# Mutating an antibody Fv against chaoptin

The target is chaoptin from an unclassified Rotaria, possibly a single domain of the protein.

Target sequence: MNDPVTLSSDLPNLQVLNLANNKLQGNIFQPTLVYIRELYLRNNSLTSMDGIGKHKSLQRLDLDSNQISSIPLEIMKLSSTLKEITMNNNLLNHIPYQMTNMGSLESFSVGRNNFTSGEREYLIKLFSSSPVKLYFSN

Starting Fv, numbered sequentially along each chain: VH: QVQLKQSGPGLVQPSQSLSITCTVSGFTDTNPILHWVRQSPGKGLEWLGLIFVGVVSHYSPAFISRLSISEDNSKSQVFFKMNSLQADDTAIYFCARPRVHKSGSEFAYWGQGTSVTVSS VL: DIVMTQSQKFMSTTVGDRVSITCKASQNIGKFVAWYQQKPGQSPKLLIYSASNRNTGVPDRFTGSGSGTDFTLTISNMQSEDLADYFCQQYQNRLQLTFGGGTKLEIK

This is the structural model for those sequences.
Amino acid sequence: MNDPVTLSSDLPNLQVLNLANNKLQGNIFQPTLVYIRELYLRNNSLTSMDGIGKHKSLQRLDLDSNQISSIPLEIMKLSSTLKEITMNNNLLNHIPYQMTNMGSLESFSVGRNNFTSGEREYLIKLFSSSPVKLYFSN
Amino acid sequence: QVQLKQSGPGLVQPSQSLSITCTVSGFTDTNPILHWVRQSPGKGLEWLGLIFVGVVSHYSPAFISRLSISEDNSKSQVFFKMNSLQADDTAIYFCARPRVHKSGSEFAYWGQGTSVTVSS
Amino acid sequence: DIVMTQSQKFMSTTVGDRVSITCKASQNIGKFVAWYQQKPGQSPKLLIYSASNRNTGVPDRFTGSGSGTDFTLTISNMQSEDLADYFCQQYQNRLQLTFGGGTKLEIK
């Protein structure tokens, strides 16, 4: 079974893509996903989300149960479009504080990651003064 | 301590461009968030836009056609440029930023302001 | 746009009074309101964030309250140095921040 999905960058009617529960590895954020509004990548082996800032139609991103250890600051390029991101069960140990200022972001889930108790307390306090809802449970 | 120091001209001819530099000192974050706000007698405080330094600028829709916010982070500077100024652009222009590592867009730090008069 | 309305442009007060300045949002903004004090010739000074939290160094006679659409800044035991303009600001919409029109406190 071939795990990579072959996509055309010129599929403007493809707005929802579900690739959950596959064997995707490394990084899949190619420019070919320009029109995708909802992207479900749960239960893969992704290690990077570099290039995420190019996907300017993206509103919902499910990266639960992958192996991502950092969020690139380029995610701020999605400030006016990204509404929800879930990254439960990954390897995160920090979050860029700038994400409190993402204008469209409503919820951000980061349960079962690698945050220290001190970092967790800092993040709870930081997001308590922001409209972005940060969730550590799931 | 974080300080915001502004420079730029105070008198501008109609149709000309306004350029203001905001120099940020005393901060420890490598990619600060900086906003621009102006204050005029007729319109009060107006938000103009922001920059996520090193990443992207975002502008109020009312100003997007003539406003540019850029940076040279190696000098801790943010640049404000607004084109095609008219008399109703007469205002005090401020750079401002949230509380460092603690903020959700309430402005704890303000530059001293640049008073701009647009006269014929 | 979220419109922030301060219905009183001017308020007369005396030293020692309790003063309440109101701000109304055109839609529910939760608790995401800031209050600023501004004296002539100065930049705004952050007093209150998240509707009710005092910024560092702000005297405890300044209190903020409210949520949803109705917000109040209260100054107990008014002092002469509190004569200034006061502005509310919403930050629920982080891509279009808006301010109230201001309330000037005057001695009378």

All structures and effects on binding described here are computed predictions, not measurements.

## Heavy-chain I33->L + G104->D

Predicted binding under I33->L + G104->D is severely impaired. Heavy-chain I33, in CDR-H1, rests against target Y97, Q98 and N101, whereas leucine reaches only N101. In CDR-H3, D104 gains a hydrogen bond to target S129, and S103 meets target Y97. These gains apparently cannot offset a poorer fit at 33, though the aspartate may carry its own cost. The starting sequence remains the working design.

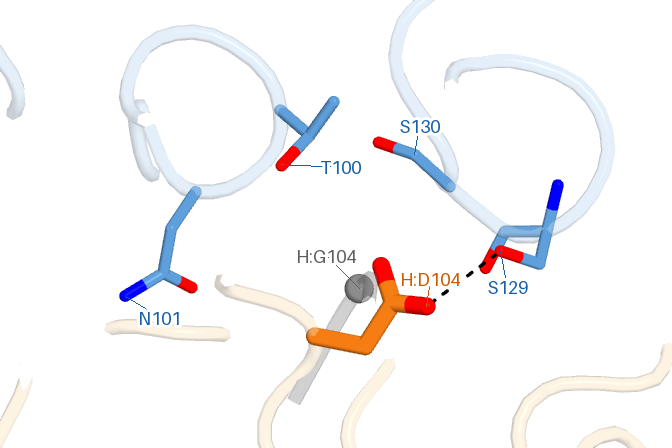
Heavy-chain G104->D near target T100, N101, S129 and S130, with the old side chain gray, the new one orange and target residues blue. Each close-up shows one of several predicted models, with close polar atoms joined by dashes; the text goes by what most predictions agree on, which may be fewer bonds.

## Heavy-chain V55->F + K102->Y

V55->F + K102->Y is predicted to strongly disfavor complex formation. Heavy-chain V55, in CDR-H2, lies against target L73 and K77, while K102 only grazes target L126 and S129. The variant cannot be placed reliably on the target, so its contacts are unknown. An aromatic ring may be too bulky where valine fits.

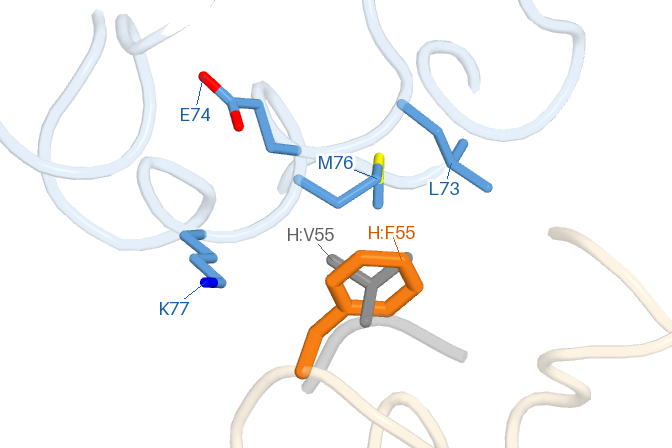
Heavy-chain V55->F beside target L73, E74, M76 and K77.

## Heavy-chain N31->D + I33->R

With N31->D + I33->R, the modelled association deteriorates sharply. Heavy-chain N31 touches target L73 and forms a backbone hydrogen bond to target Q98, next to the patch that I33 covers. No dependable binding mode emerges for the variant. Both mutations put charge against uncharged target residues, which may cost more in lost hydration than it returns.

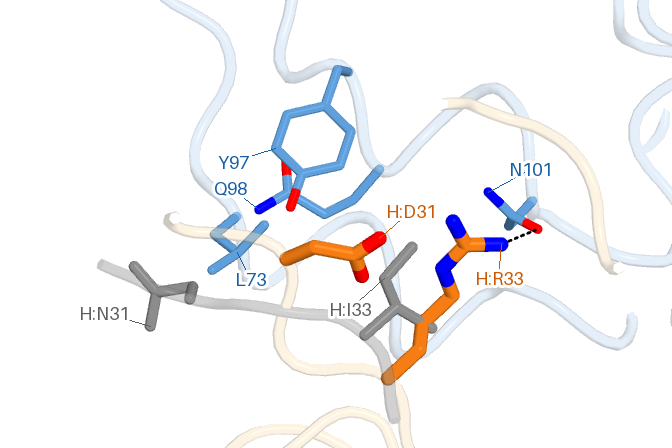
Heavy-chain I33->R + N31->D with target L73, Y97, Q98 and N101.

## Heavy-chain V100->P + S105->T

Computed binding under V100->P + S105->T is improved. Heavy-chain V100 has no consistent target contact, and proline just brushes target Y97. T105 gives up the serine's hydrogen bond to target N101, while heavy-chain H58 gains one to target S79. These exchanges do not clearly explain the gain, although proline may help by stiffening CDR-H3. This variant becomes the working design.

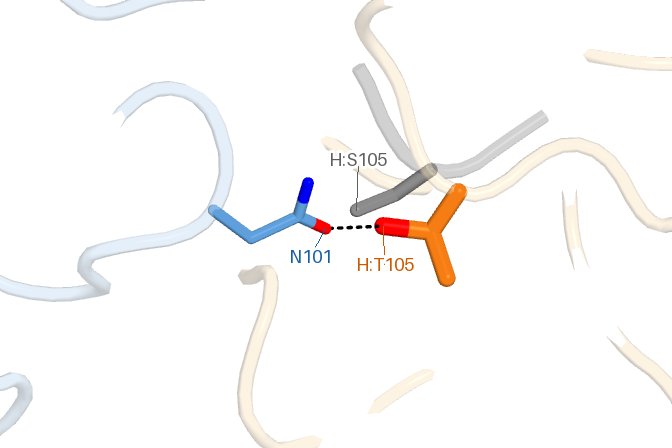
Heavy-chain S105->T next to target N101.

## Heavy-chain N31->F + I33->Y + light-chain F32->S

This triple mutation is expected to disfavor complex formation heavily. Heavy-chain N31 and I33 sit against target L73, Q98 and N101, and light-chain F32, in CDR-L1, covers target S129, S130 and P131. The variant's placement is too uncertain to assign contacts. Large rings may crowd the first patch while serine uncovers the second.

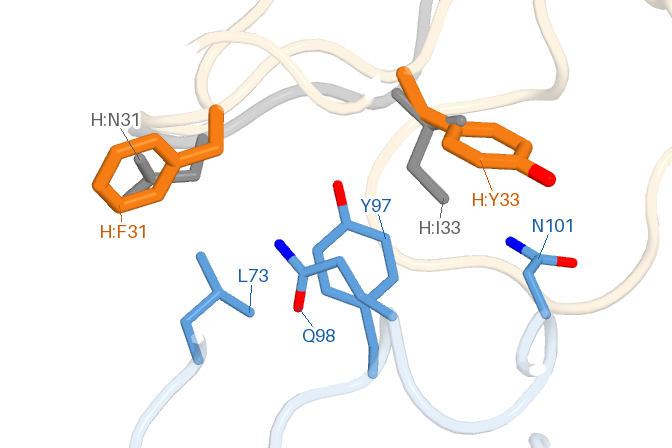
Heavy-chain I33->Y + N31->F with target L73, Y97, Q98 and N101.

## Heavy-chain F52->W + R97->K + G104->R

With F52->W + R97->K + G104->R, the predicted association becomes much weaker. In CDR-H2, W52 keeps the phenylalanine's contacts with target M76 and N101 and adds Q98. R104 meets target S129, while K97 loses the arginine's faint touch on target Y97.

Nearby, heavy-chain N31 loses its backbone hydrogen bond to target Q98, and I33 leaves target Q98 and N101. The larger indole may gain its contact by displacing CDR-H1.

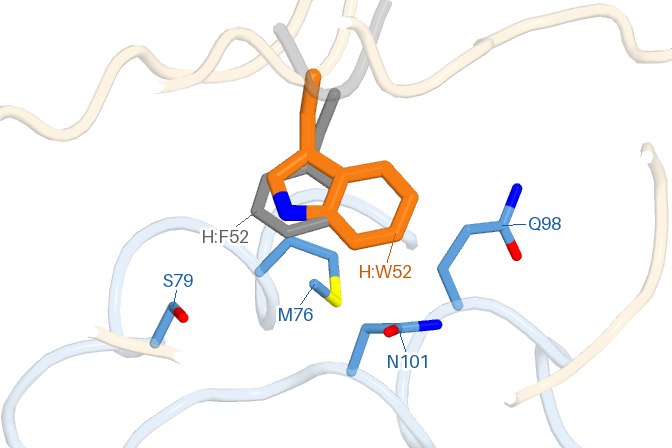
Heavy-chain F52->W among target M76, S79, Q98 and N101.

## Heavy-chain D29->S + T105->V + light-chain R94->E

Modelled binding under these three mutations is greatly impaired. Heavy-chain D29 hydrogen-bonds to target Y97, and T105 only skims target N101. Light-chain R94, in CDR-L3, lies along target N101, G103 and P131 and hydrogen-bonds to the backbone of M102 and G103.

The variant yields no trustworthy complex. Glutamate cannot donate hydrogen bonds to backbone carbonyls as arginine does, a plausible cause, though shortening D29 may also contribute.

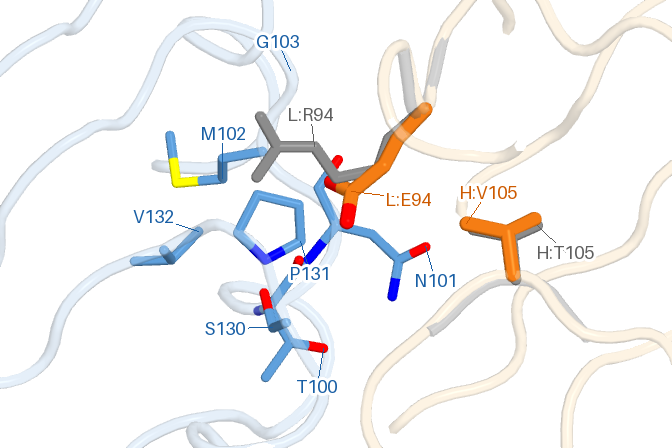
Light-chain R94->E + heavy-chain T105->V, with the variant overlaid on the earlier design's pose, near target N101, M102, G103 and P131.

## Heavy-chain F52->L + R97->G + light-chain L95->A

In the prediction, this combination disfavors complex formation. Heavy-chain L52 keeps target M76 but exchanges N101 for Q98, and G97 makes no stable contact. Light-chain L95 spans target S79, S80 and G103, while alanine scarcely reaches G103.

CDR-H2 also rearranges: heavy-chain V55 leaves target M76 and K77, V56 meets M76, and H58 moves its hydrogen bond from target S79 to the M76 backbone. The smaller side chains probably fill the interface less well.

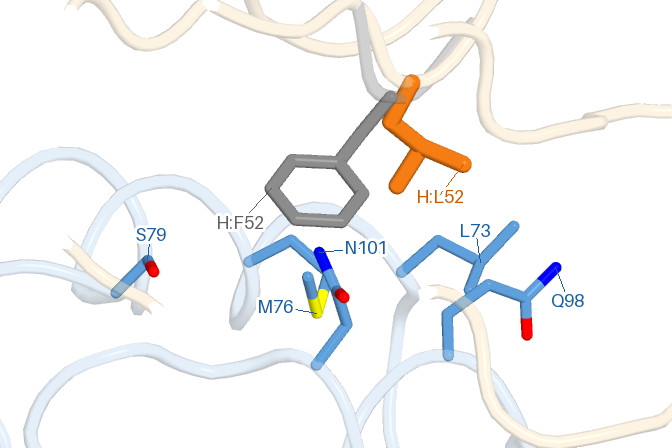
Heavy-chain F52->L among target L73, M76, S79, Q98 and N101.

## Heavy-chain T105->A + light-chain F32->L

With T105->A + F32->L, the computed association holds. Heavy-chain A105, like threonine, has only a glancing contact with target N101. Light-chain L32 keeps target P131 but gives up S129 and S130, and light-chain R94 loses its hold on target G103. A nonpolar contact with the proline may be sufficient at 32. With no clear gain, the working design is unchanged.

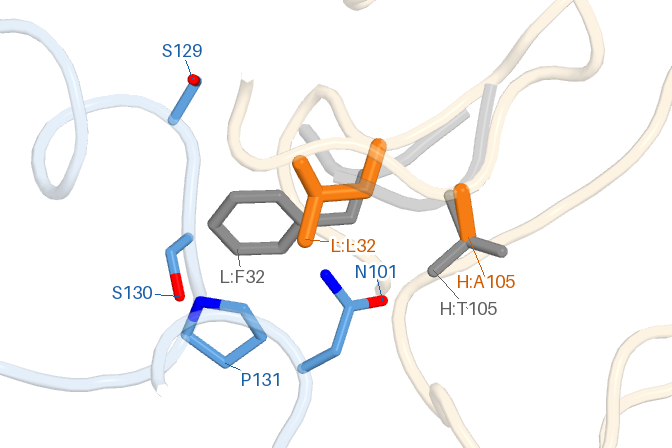
Light-chain F32->L + heavy-chain T105->A beside target N101, S129, S130 and P131.

## Heavy-chain T105->V + light-chain R94->Y

Predicted binding under T105->V + R94->Y is badly impaired. Heavy-chain V105 stays marginal, near target T100 and N101. Light-chain Y94 lies against target T100, N101 and P131 but lacks the arginine's hydrogen bonds to the M102 and G103 backbone. Light-chain Q92 also loses target P131.

Packing seems a poor substitute for the guanidinium's hydrogen bonds. However, both replacements of R94 come with T105->V, so arginine's role remains an inference.

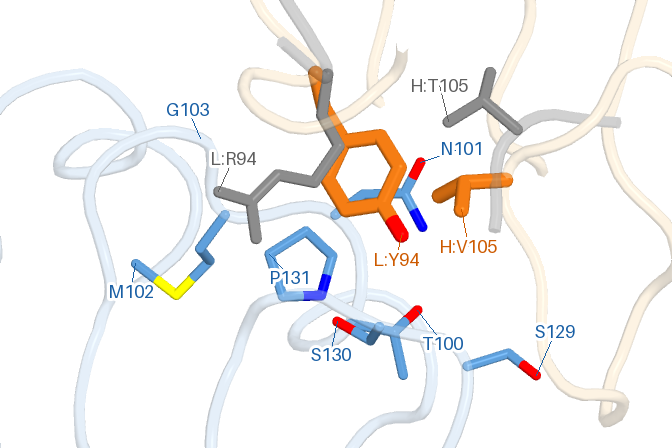
Light-chain R94->Y + heavy-chain T105->V with target T100, N101, M102, G103 and P131.

## Heavy-chain P32->G + G104->P + T105->I

P32->G + G104->P + T105->I is predicted to favor complex formation. Heavy-chain position 32 stays at the fringe of target Y97. Where G104 hardly engages the target, P104 nestles against T100 and L126 and makes a backbone hydrogen bond to N101. I105 reaches target S130.

Heavy-chain P100 now rests on target Y97, and H101 bonds to target Y122 through its side chain instead of its backbone. A stiffer, more nonpolar CDR-H3 plausibly fits these helices better, though no single mutation can be credited. All three enter the working design.

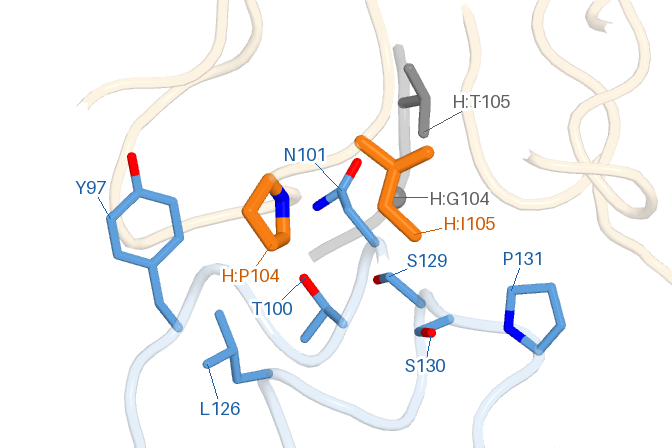
Heavy-chain G104->P + T105->I, with the old binder overlaid on the new pose, near target T100, N101, L126 and S130.

## Heavy-chain N31->R + H58->L + light-chain L95->K

With these mutations, the modelled association is about the same. Heavy-chain R31 retains the contact with target L73 and the backbone hydrogen bond to Q98, which needs no particular side chain. L58 loosens the histidine's contact with target S79, while heavy-chain F52 adds target Q98. Light-chain K95 still lies on target S80 and G103 and adds a hydrogen bond to S104. Small gains and losses may cancel, and the mutations are not retained.

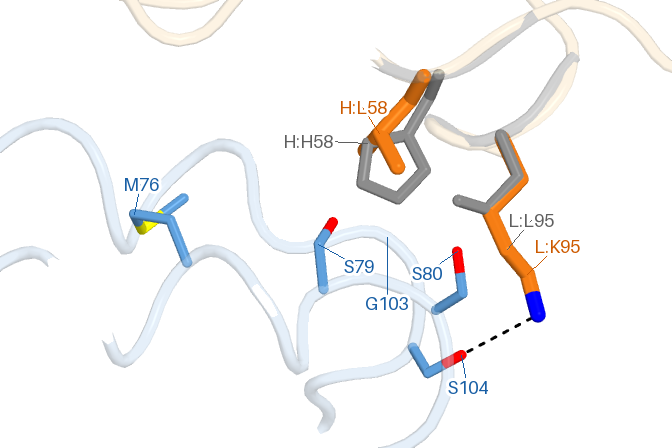
Light-chain L95->K + heavy-chain H58->L near target S79, S80, G103 and S104.

## Heavy-chain F52->Q + H101->Y

Computed binding under F52->Q + H101->Y is impaired. Heavy-chain Q52 touches target L73, M76 and Q98 but loses N101. Y101 shifts its packing from target Y122 to Y97, keeping only a backbone hydrogen bond to Y122.

Heavy-chain D29 and P100 no longer pack against target Y97, and P104 loses its hydrogen bond to target N101, though it gains packing there. The tyrosine may unsettle its neighbors, and glutamine may suit the methionine less well than a phenyl ring does.

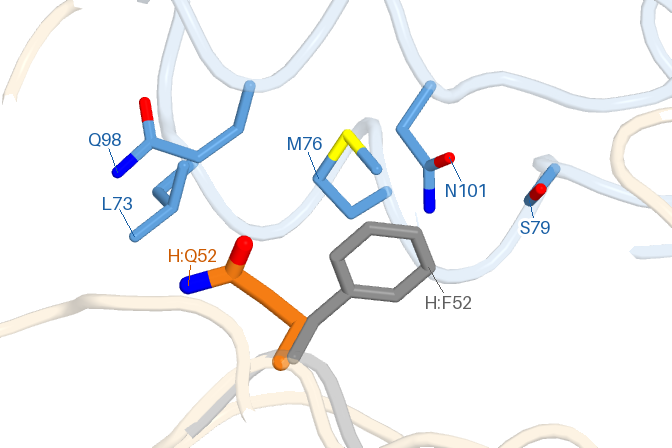
Heavy-chain F52->Q among target L73, M76, S79, Q98 and N101.

## Heavy-chain K102->E + light-chain L95->K

K102->E + L95->K is expected to leave complex formation essentially unaffected. Heavy-chain position 102 trades a slight touch on target L126 for one on S129, and this peripheral location may explain why charge reversal is tolerated. Light-chain K95 keeps target G103, loses S80 and again hydrogen-bonds to S104, while heavy-chain F52 adds target Q98. The new bond brings no evident advantage, and the working design stands.

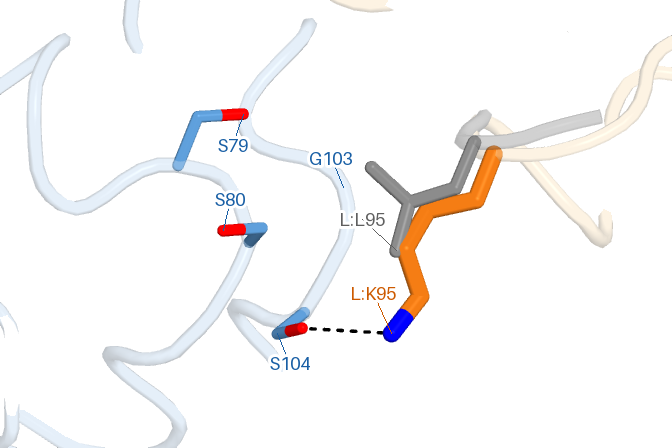
Light-chain L95->K beside target S79, S80, G103 and S104.

## Heavy-chain V55->Y + P100->W

With V55->Y + P100->W, the predicted association deteriorates. Heavy-chain V55 fits against target L73, M76 and K77, whereas tyrosine keeps only L73 and reaches E74. W100 still contacts target Y97, but heavy-chain H101 loses its hydrogen bond to target Y122. The ring at 55 may be too large for the valine's site, and removing proline may loosen CDR-H3.

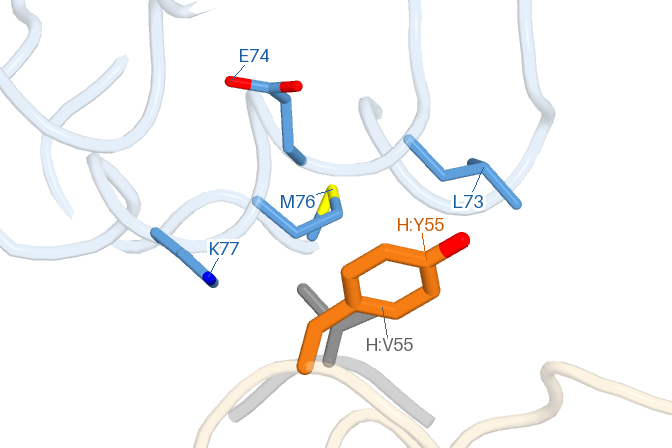
Heavy-chain V55->Y beside target L73, E74, M76 and K77.

## The resulting design

The best design overall carries heavy-chain P32->G + V100->P + G104->P + S105->I. Its interface is modelled with confidence, and it is predicted to bind better than the starting Fv.

Final sequence: VH: QVQLKQSGPGLVQPSQSLSITCTVSGFTDTNGILHWVRQSPGKGLEWLGLIFVGVVSHYSPAFISRLSISEDNSKSQVFFKMNSLQADDTAIYFCARPRPHKSPIEFAYWGQGTSVTVSS VL: DIVMTQSQKFMSTTVGDRVSITCKASQNIGKFVAWYQQKPGQSPKLLIYSASNRNTGVPDRFTGSGSGTDFTLTISNMQSEDLADYFCQQYQNRLQLTFGGGTKLEIK

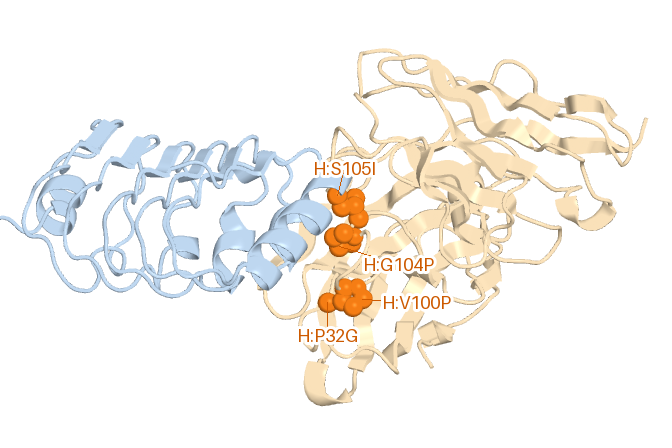
The whole final complex, with the target pale blue, the binder pale orange and side chains that differ from the start as orange spheres.

## What this target wants from a binder

The predictions favor close-fitting heavy-chain side chains on the target's helices: I33 on Y97, Q98 and N101, F52 on M76 and N101, and V55 on L73, M76 and K77. They also favor a proline-containing CDR-H3, with P100 on target Y97, P104 on T100 and L126, and I105 on S130. Heavy-chain D29 and H101 supply hydrogen bonds to target Y97 and Y122.

On the light chain, the preferred features are R94, which bonds to the backbone of target M102, G103 and L105, a nonpolar residue at 32 over target P131, and leucine or lysine at 95 near target G103. Heavy-chain 31, 58 and 102 tolerate some change.

The predictions argue against replacing heavy-chain I33 or F52 or light-chain R94, and against aromatic bulk at heavy-chain 55 or charge at 104. Because every variant combines mutations, these preferences are inferred. Throughout, a new contact tends to offer little when it comes at the cost of established ones.